# Minibinder mutations against a thiaminase-2/PQQC domain-containing protein

The target is a thiaminase-2/PQQC domain-containing protein from the Parcubacteria group.

Target sequence: MEKIGIKEACSLLTICRGGDVKGTADELMWWMNNFKISLDQIGTTHAEVEGFIHSARIIEAKRELTFCRNYVRSGHPSHLWFLMEWFNLTCQELGTTNEEVRSFCDDDLCGKLIYYNDRIRKKC

Starting binder: NKKKKKIKKILNFLRDILEFIMYIFFKIMGILRKITEGNEKAQKFLKKYGKKIFSFFMFLRAILYRLRVIFLGESEDDEEEEDDDD

Here is the predicted structure of the unmutated complex.
Amino acid sequence: MEKIGIKEACSLLTICRGGDVKGTADELMWWMNNFKISLDQIGTTHAEVEGFIHSARIIEAKRELTFCRNYVRSGHPSHLWFLMEWFNLTCQELGTTNEEVRSFCDDDLCGKLIYYNDRIRKKC
Amino acid sequence: NKKKKKIKKILNFLRDILEFIMYIFFKIMGILRKITEGNEKAQKFLKKYGKKIFSFFMFLRAILYRLRVIFLGESEDDEEEEDDDD
């Protein structure tokens, strides 16, 4: 069981190092946590894994941004906002602006409440 | 074939359920963040568990993608439904 868990974690690490971090970085993290596998056991570092996660969040946020721009689904502004707020993704990293993201959130129940309250608090 | 069509329908259904749950999750997190505004303990707690729950959703979505690749042979959308099976 432990040997199988380490083998799978090493496989996922190799895939992440190859550039395929979307979903794979989360699998790696959850596999290590579930089998109590240390970073040293698979030959990686906090910085490397954090890098994989950040890259995965950027990829996902860019995808959601494209969906918002094309009006694909009403839920995408909430997803984009969550990624940016929780993982501290910048507009520069995503190739967007605060004005554009705000415009998407105006059509979203939670986005409108969050944006309006933040603006008022900042001014006061 | 028939097996592939049935499996694809099941996987699409599971994906749709996961996306709906994620949509509800994003709405709830947004509301909770506004409700807990001004309470630093609550904000820390919300951010910690919000990230953890989101990572779990990404893990589940990755599993569904793997199943799609294994059973349907599709690593990209659109290729496996070509017309040369019969």

All structures and binding effects described here are predicted by computation, and none is measured in the laboratory.

## L46M/K52R/F54M

If L46M/K52R/F54M is tested, it should come out behind the starting binder, which stays the running best. All three positions lie on the binder's second helix. L46 rests against target W86, K52 grazes target W30, and F54 sits among target R57, F82, L83 and F87. The mutant has no reliable docked structure. Trading a ring for flexible methionine at that largely hydrophobic site is a plausible cause, but the mutations are not separated.

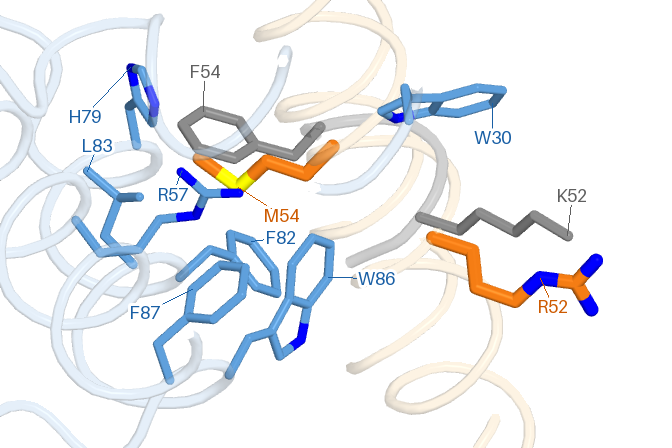
F54M and K52R near target W30, F82, L83 and F87, with old side chains in gray, new ones in orange and target residues in blue. Throughout, dashed lines are the polar contacts of just the one model drawn; some don't hold up in repeat predictions, and the text doesn't count them.

## G30W/R61K/I63K

From what the model says, G30W/R61K/I63K likely has little effect on binding, so it is not kept. On the first helix, tryptophan turns a marginal contact with target W81 into packing against W81, L113 and I114. On the second, K63 forms a salt bridge with target E27, while R61K gives up both a salt bridge to target E60 and an unfavorable approach to target R63. The binder shifts, making some contacts and breaking others, so gains and losses may cancel.

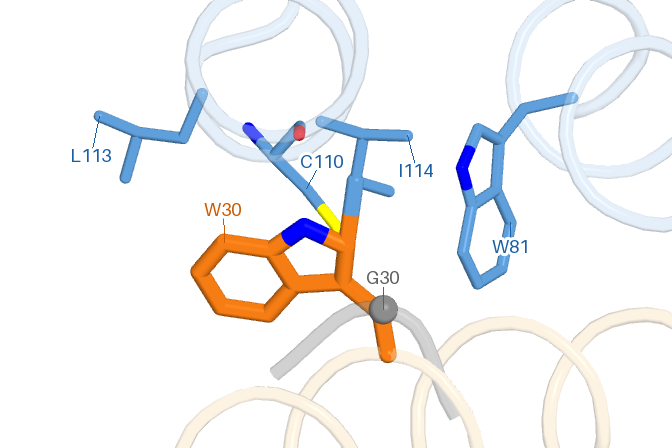
G30W beside target W81, L113 and I114.

## F59S

For the F59S variant, predicted affinity falls relative to the running best, and the mutation is dropped. Binder F59, on the second helix, lies against target E27 and W30. With serine there, the model cannot place the binder with confidence. A small polar side chain probably leaves uncovered the tryptophan surface that the phenyl ring buries.

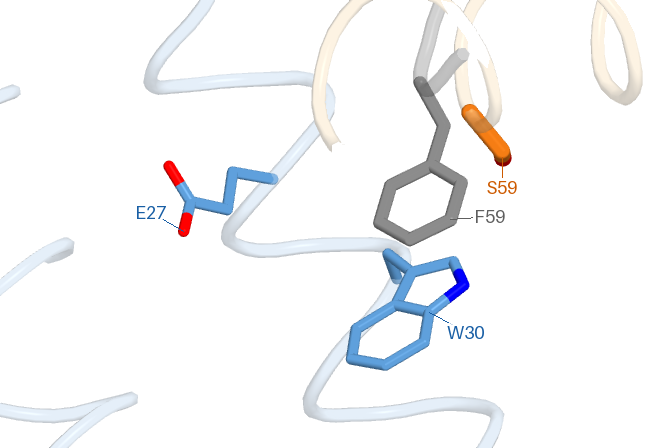
F59S beside target E27 and W30.

## Y23I/K51Q/R66S

Mutant Y23I/K51Q/R66S has diminished predicted binding and is set aside. In the running best, Y23 on the first helix covers target G75. On the second, K51 leans on target W86 and F87, and R66 pairs with target E8 and E27. No dependable pose emerges for the mutant. Serine cannot replace the arginine's salt bridges, which may matter, though any of the three mutations could contribute.

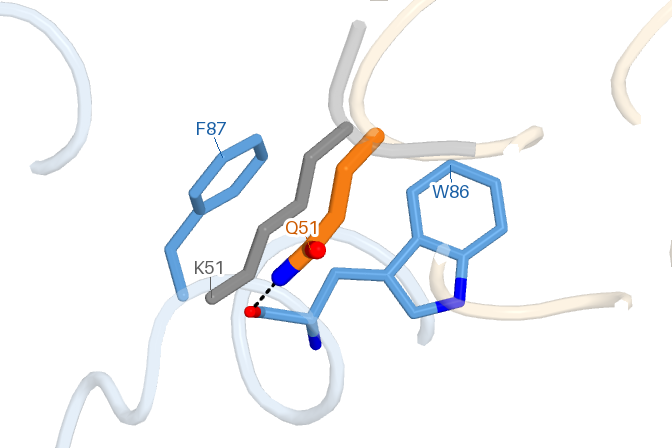
K51Q beside target W86 and F87.

## Y23N/G30K/K51A

If Y23N/G30K/K51A is tested, it should come out ahead, and it becomes the running best. Binder N23 only brushes target S74 and G75. K30 reaches where glycine cannot, packing on target W81 and forming a salt bridge with target D106 in this structure. A51 keeps the contact with target F87 but leaves W86.

The binder resettles, with the backbone at L46 and K47 now hydrogen-bonding to target W86, while binder S55 loses its backbone bond to target W30. Removing a long, charged side chain may let the second helix sit closer to the aromatic patch, but the credit belongs to the three mutations together.

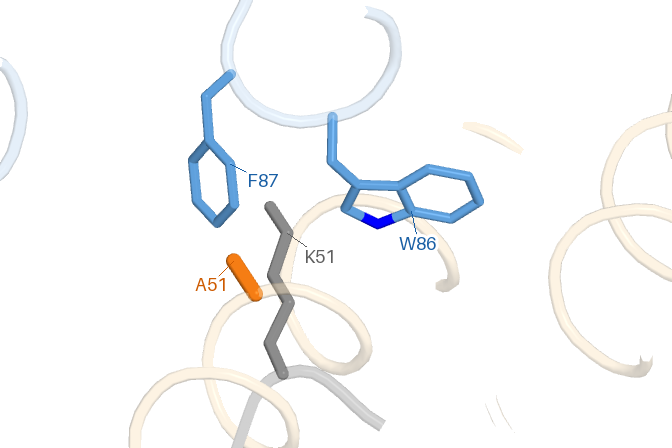
K51A beside target W86 and F87.

## D77N

According to the model, D77N likely leaves binding unchanged, and it is not adopted. Position 77 lies in the binder's acidic tail, where neither aspartate nor asparagine holds a stable contact with the target. Removing one charge there appears to matter little.

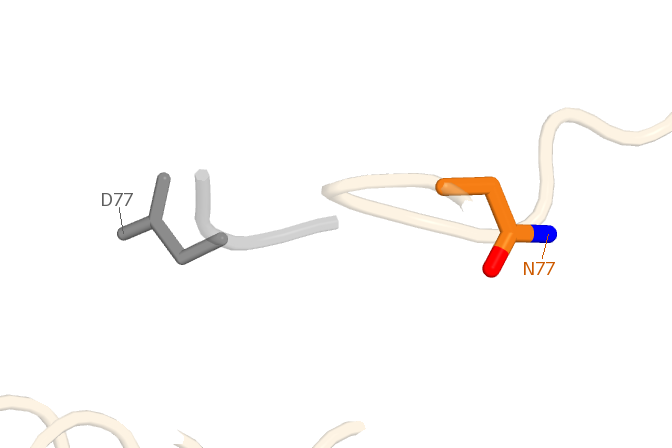
D77N, with the old binder overlaid on the new pose and no target residue close enough to draw.

## F54V

For the F54V variant, predicted affinity falls steeply, so the running best keeps phenylalanine. The ring of binder F54 fits among target R57, F82, L83 and F87, and without it there is no convincing model of the complex. Valine is hydrophobic but probably too short to fill this pocket, and its branching next to the backbone is less suited to a helix.

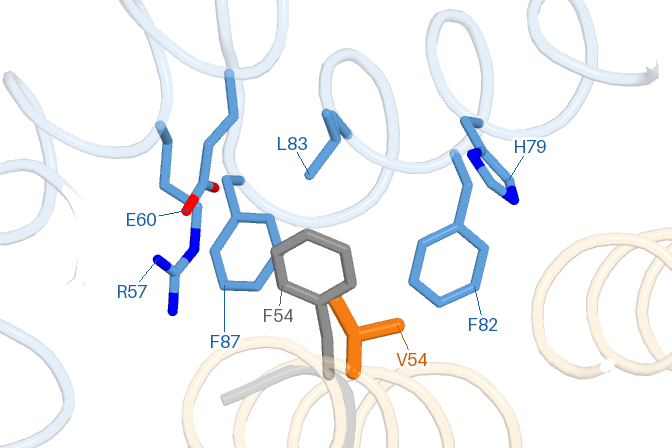
F54V among target R57, H79, F82, L83 and F87.

## F54Y

Mutant F54Y has greatly enhanced predicted binding and takes over as the running best. Binder Y54 retains the packing against target R57, F82, L83 and F87. It also packs on target H79 and hydrogen-bonds to it. Since the only chemical difference is a hydroxyl group, the likely explanation is that tyrosine fills the same pocket while satisfying a polar partner at its edge.

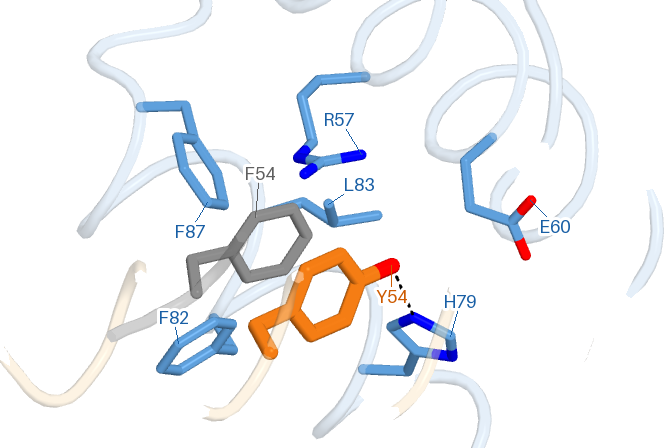
F54Y among target R57, H79, F82, L83 and F87.

## D77E

If D77E is tested, it should come out level with the running best, which stays as it is. The longer glutamate forms a salt bridge with target K22, where the binder's aspartate has no lasting partner. An exposed ion pair on a flexible tail probably gains too little to offset the cost of holding the tail still.

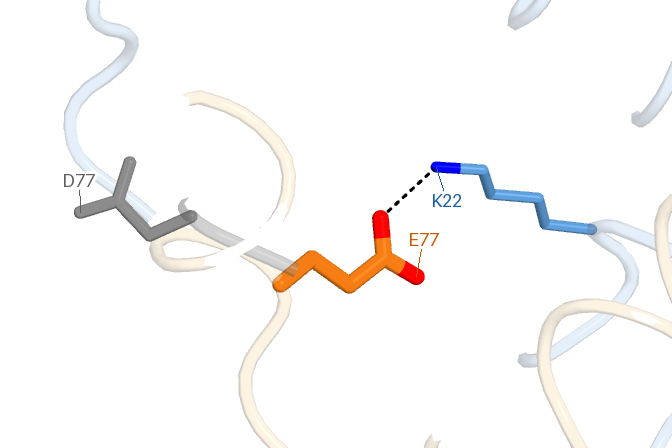
D77E near target K22, with the old binder overlaid on the new pose.

## K30T/Y54I/S55G

The model suggests that K30T/Y54I/S55G greatly diminishes binding, and it is discarded. In the running best, binder K30 packs on target S78 and W81 and hydrogen-bonds to S78. Y54 fills its pocket, and S55 hydrogen-bonds to target D26 and W30. The mutant yields no trustworthy pose. Losing the ring at 54 fits the F54V result, but threonine also shortens the reach of position 30, and glycine removes the serine hydroxyl and may loosen the helix.

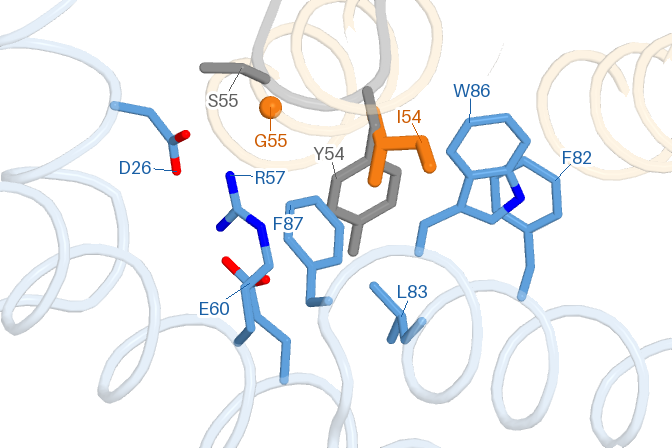
Y54I and S55G near target D26, R57, F82, L83 and F87.

## L46Y/K47Y/F59L

For the L46Y/K47Y/F59L variant, predicted affinity falls, and the running best is retained. Both new tyrosines pack on target W86, and Y47 also packs on and hydrogen-bonds to target E85. However, position 46 loses its backbone bond to W86, and binder R33 no longer rests on that residue. Binder L59 still touches target E27 and W30. The tyrosines may crowd W86, or leucine may cover W30 less well than a ring does, and this mutant cannot distinguish the two.

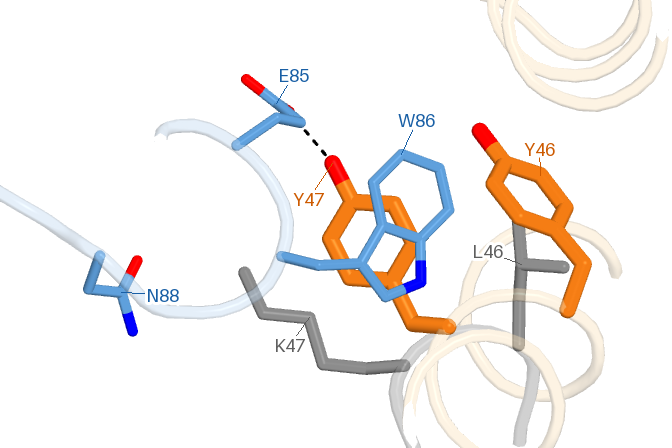
K47Y and L46Y beside target E85, W86 and N88.

## D86N

Mutant D86N has its predicted binding preserved and is not carried forward. This is the binder's last residue, at the tip of the tail. Aspartate has no consistent target contact and asparagine only skims target F67, which fits a position that contributes little.

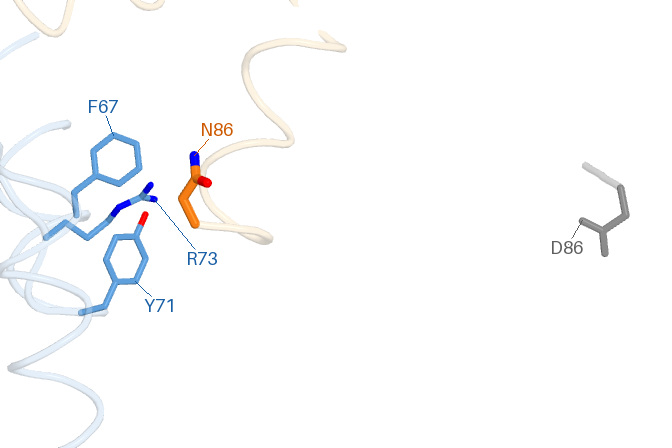
D86N near target F67, Y71 and R73, with the old binder overlaid on the new pose.

## K47L

If K47L is tested, it should roughly match the running best, so lysine stays. The pose moves and binder position 47 loses its hydrogen bond to the backbone of target E85. Leucine still packs on target W86 and keeps the backbone bond to it. This suggests that the lysine's aliphatic stem and main chain matter more than its charge.

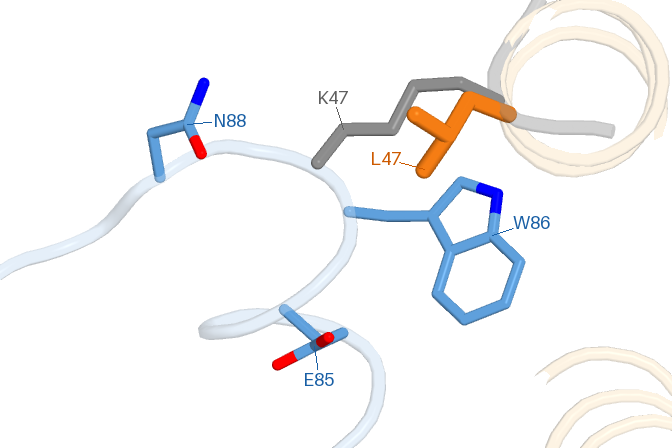
K47L beside target E85, W86 and N88.

## A51L/F56L/M58L

By the model's account, A51L/F56L/M58L likely weakens binding sharply, and it is not kept. Along the binder's second helix, L51 still meets target F87 and L58 still meets target D26, but L56 only grazes the target W30 that phenylalanine packs against. The binder shifts, and L46 and K47 lose their hydrogen bonds to target E85 and W86. A new salt bridge from binder E79 to target R63 does not compensate. Bulk at 51 may push the helix away, consistent with the bonds to W86 appearing in the K51A-containing mutant, although neither change at 51 is isolated.

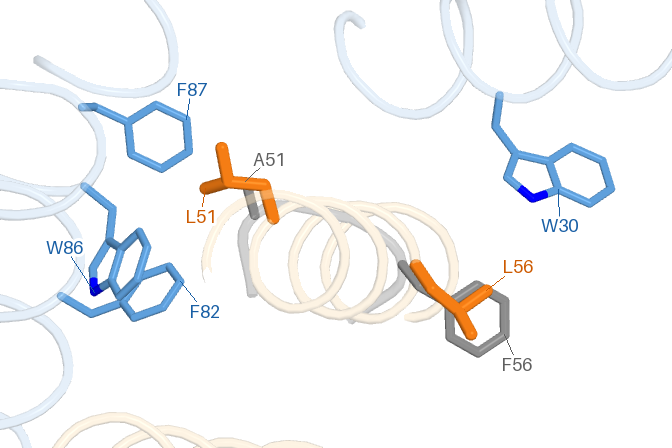
A51L and F56L near target W30, F82, W86 and F87.

## E37V

For the E37V variant, predicted affinity stays level, and the running best is unchanged. Position 37 lies in the loop between the binder's helices. Neither glutamate nor valine engages the target steadily, which probably explains why such a large chemical change is tolerated.

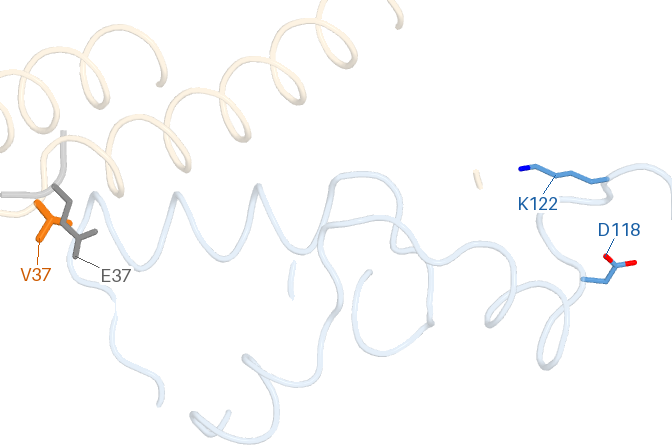
E37V near target D118 and K122.

## K52G

Mutant K52G is predicted to preserve binding and is not taken up. Binder position 52, on the second helix, makes only glancing contact with target W30 as either lysine or glycine. The side chain seems dispensable, and any cost of placing glycine in the helix does not show.

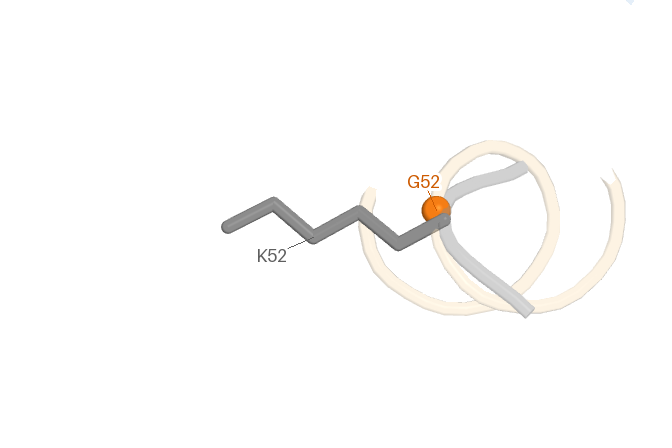
K52G, with no target residue close enough to draw.

## The resulting design

The best design overall carries Y23N/G30K/K51A/F54Y. It is predicted to bind far better than the starting binder, with a confidently modelled interface.

Final binder: NKKKKKIKKILNFLRDILEFIMNIFFKIMKILRKITEGNEKAQKFLKKYGAKIYSFFMFLRAILYRLRVIFLGESEDDEEEEDDDD

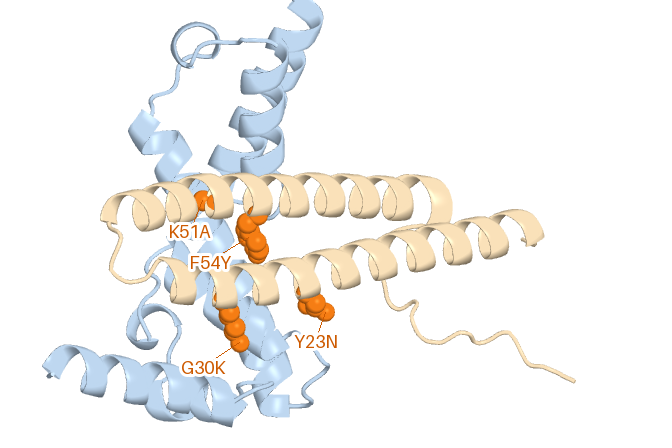
The whole final complex, with the target in pale blue, the binder in pale orange and side chains that differ from the start as orange spheres.

## What this target wants from a binder

The predictions favor an aromatic ring at binder position 54, in the pocket formed by target R57, F82, L83 and F87. Tyrosine is the best residue tried, probably because it also bonds to target H79. Every mutant with a non-aromatic residue here fares worse.

Around that pocket, the favored design covers target F82 with binder F25, F26 and M29, which are never varied. It meets target W86 with L46 and K47 through packing and backbone hydrogen bonds, and leucine also serves at 47. Small A51 and long K30 belong to the improved design, though their individual contributions are unresolved.

At target W30, the predictions favor keeping binder F59, where serine is harmful, and more tentatively F56 and the hydrogen-bonding S55. Binder R33 and R66 supply positive charges for target E85 and E27.

The modelled results argue against shrinking the rings at 54 and 59 and, less firmly, against adding bulk at 46 and 51. The mutations tried at 37, 52, 77 and 86 make little predicted difference, even when one adds a salt bridge.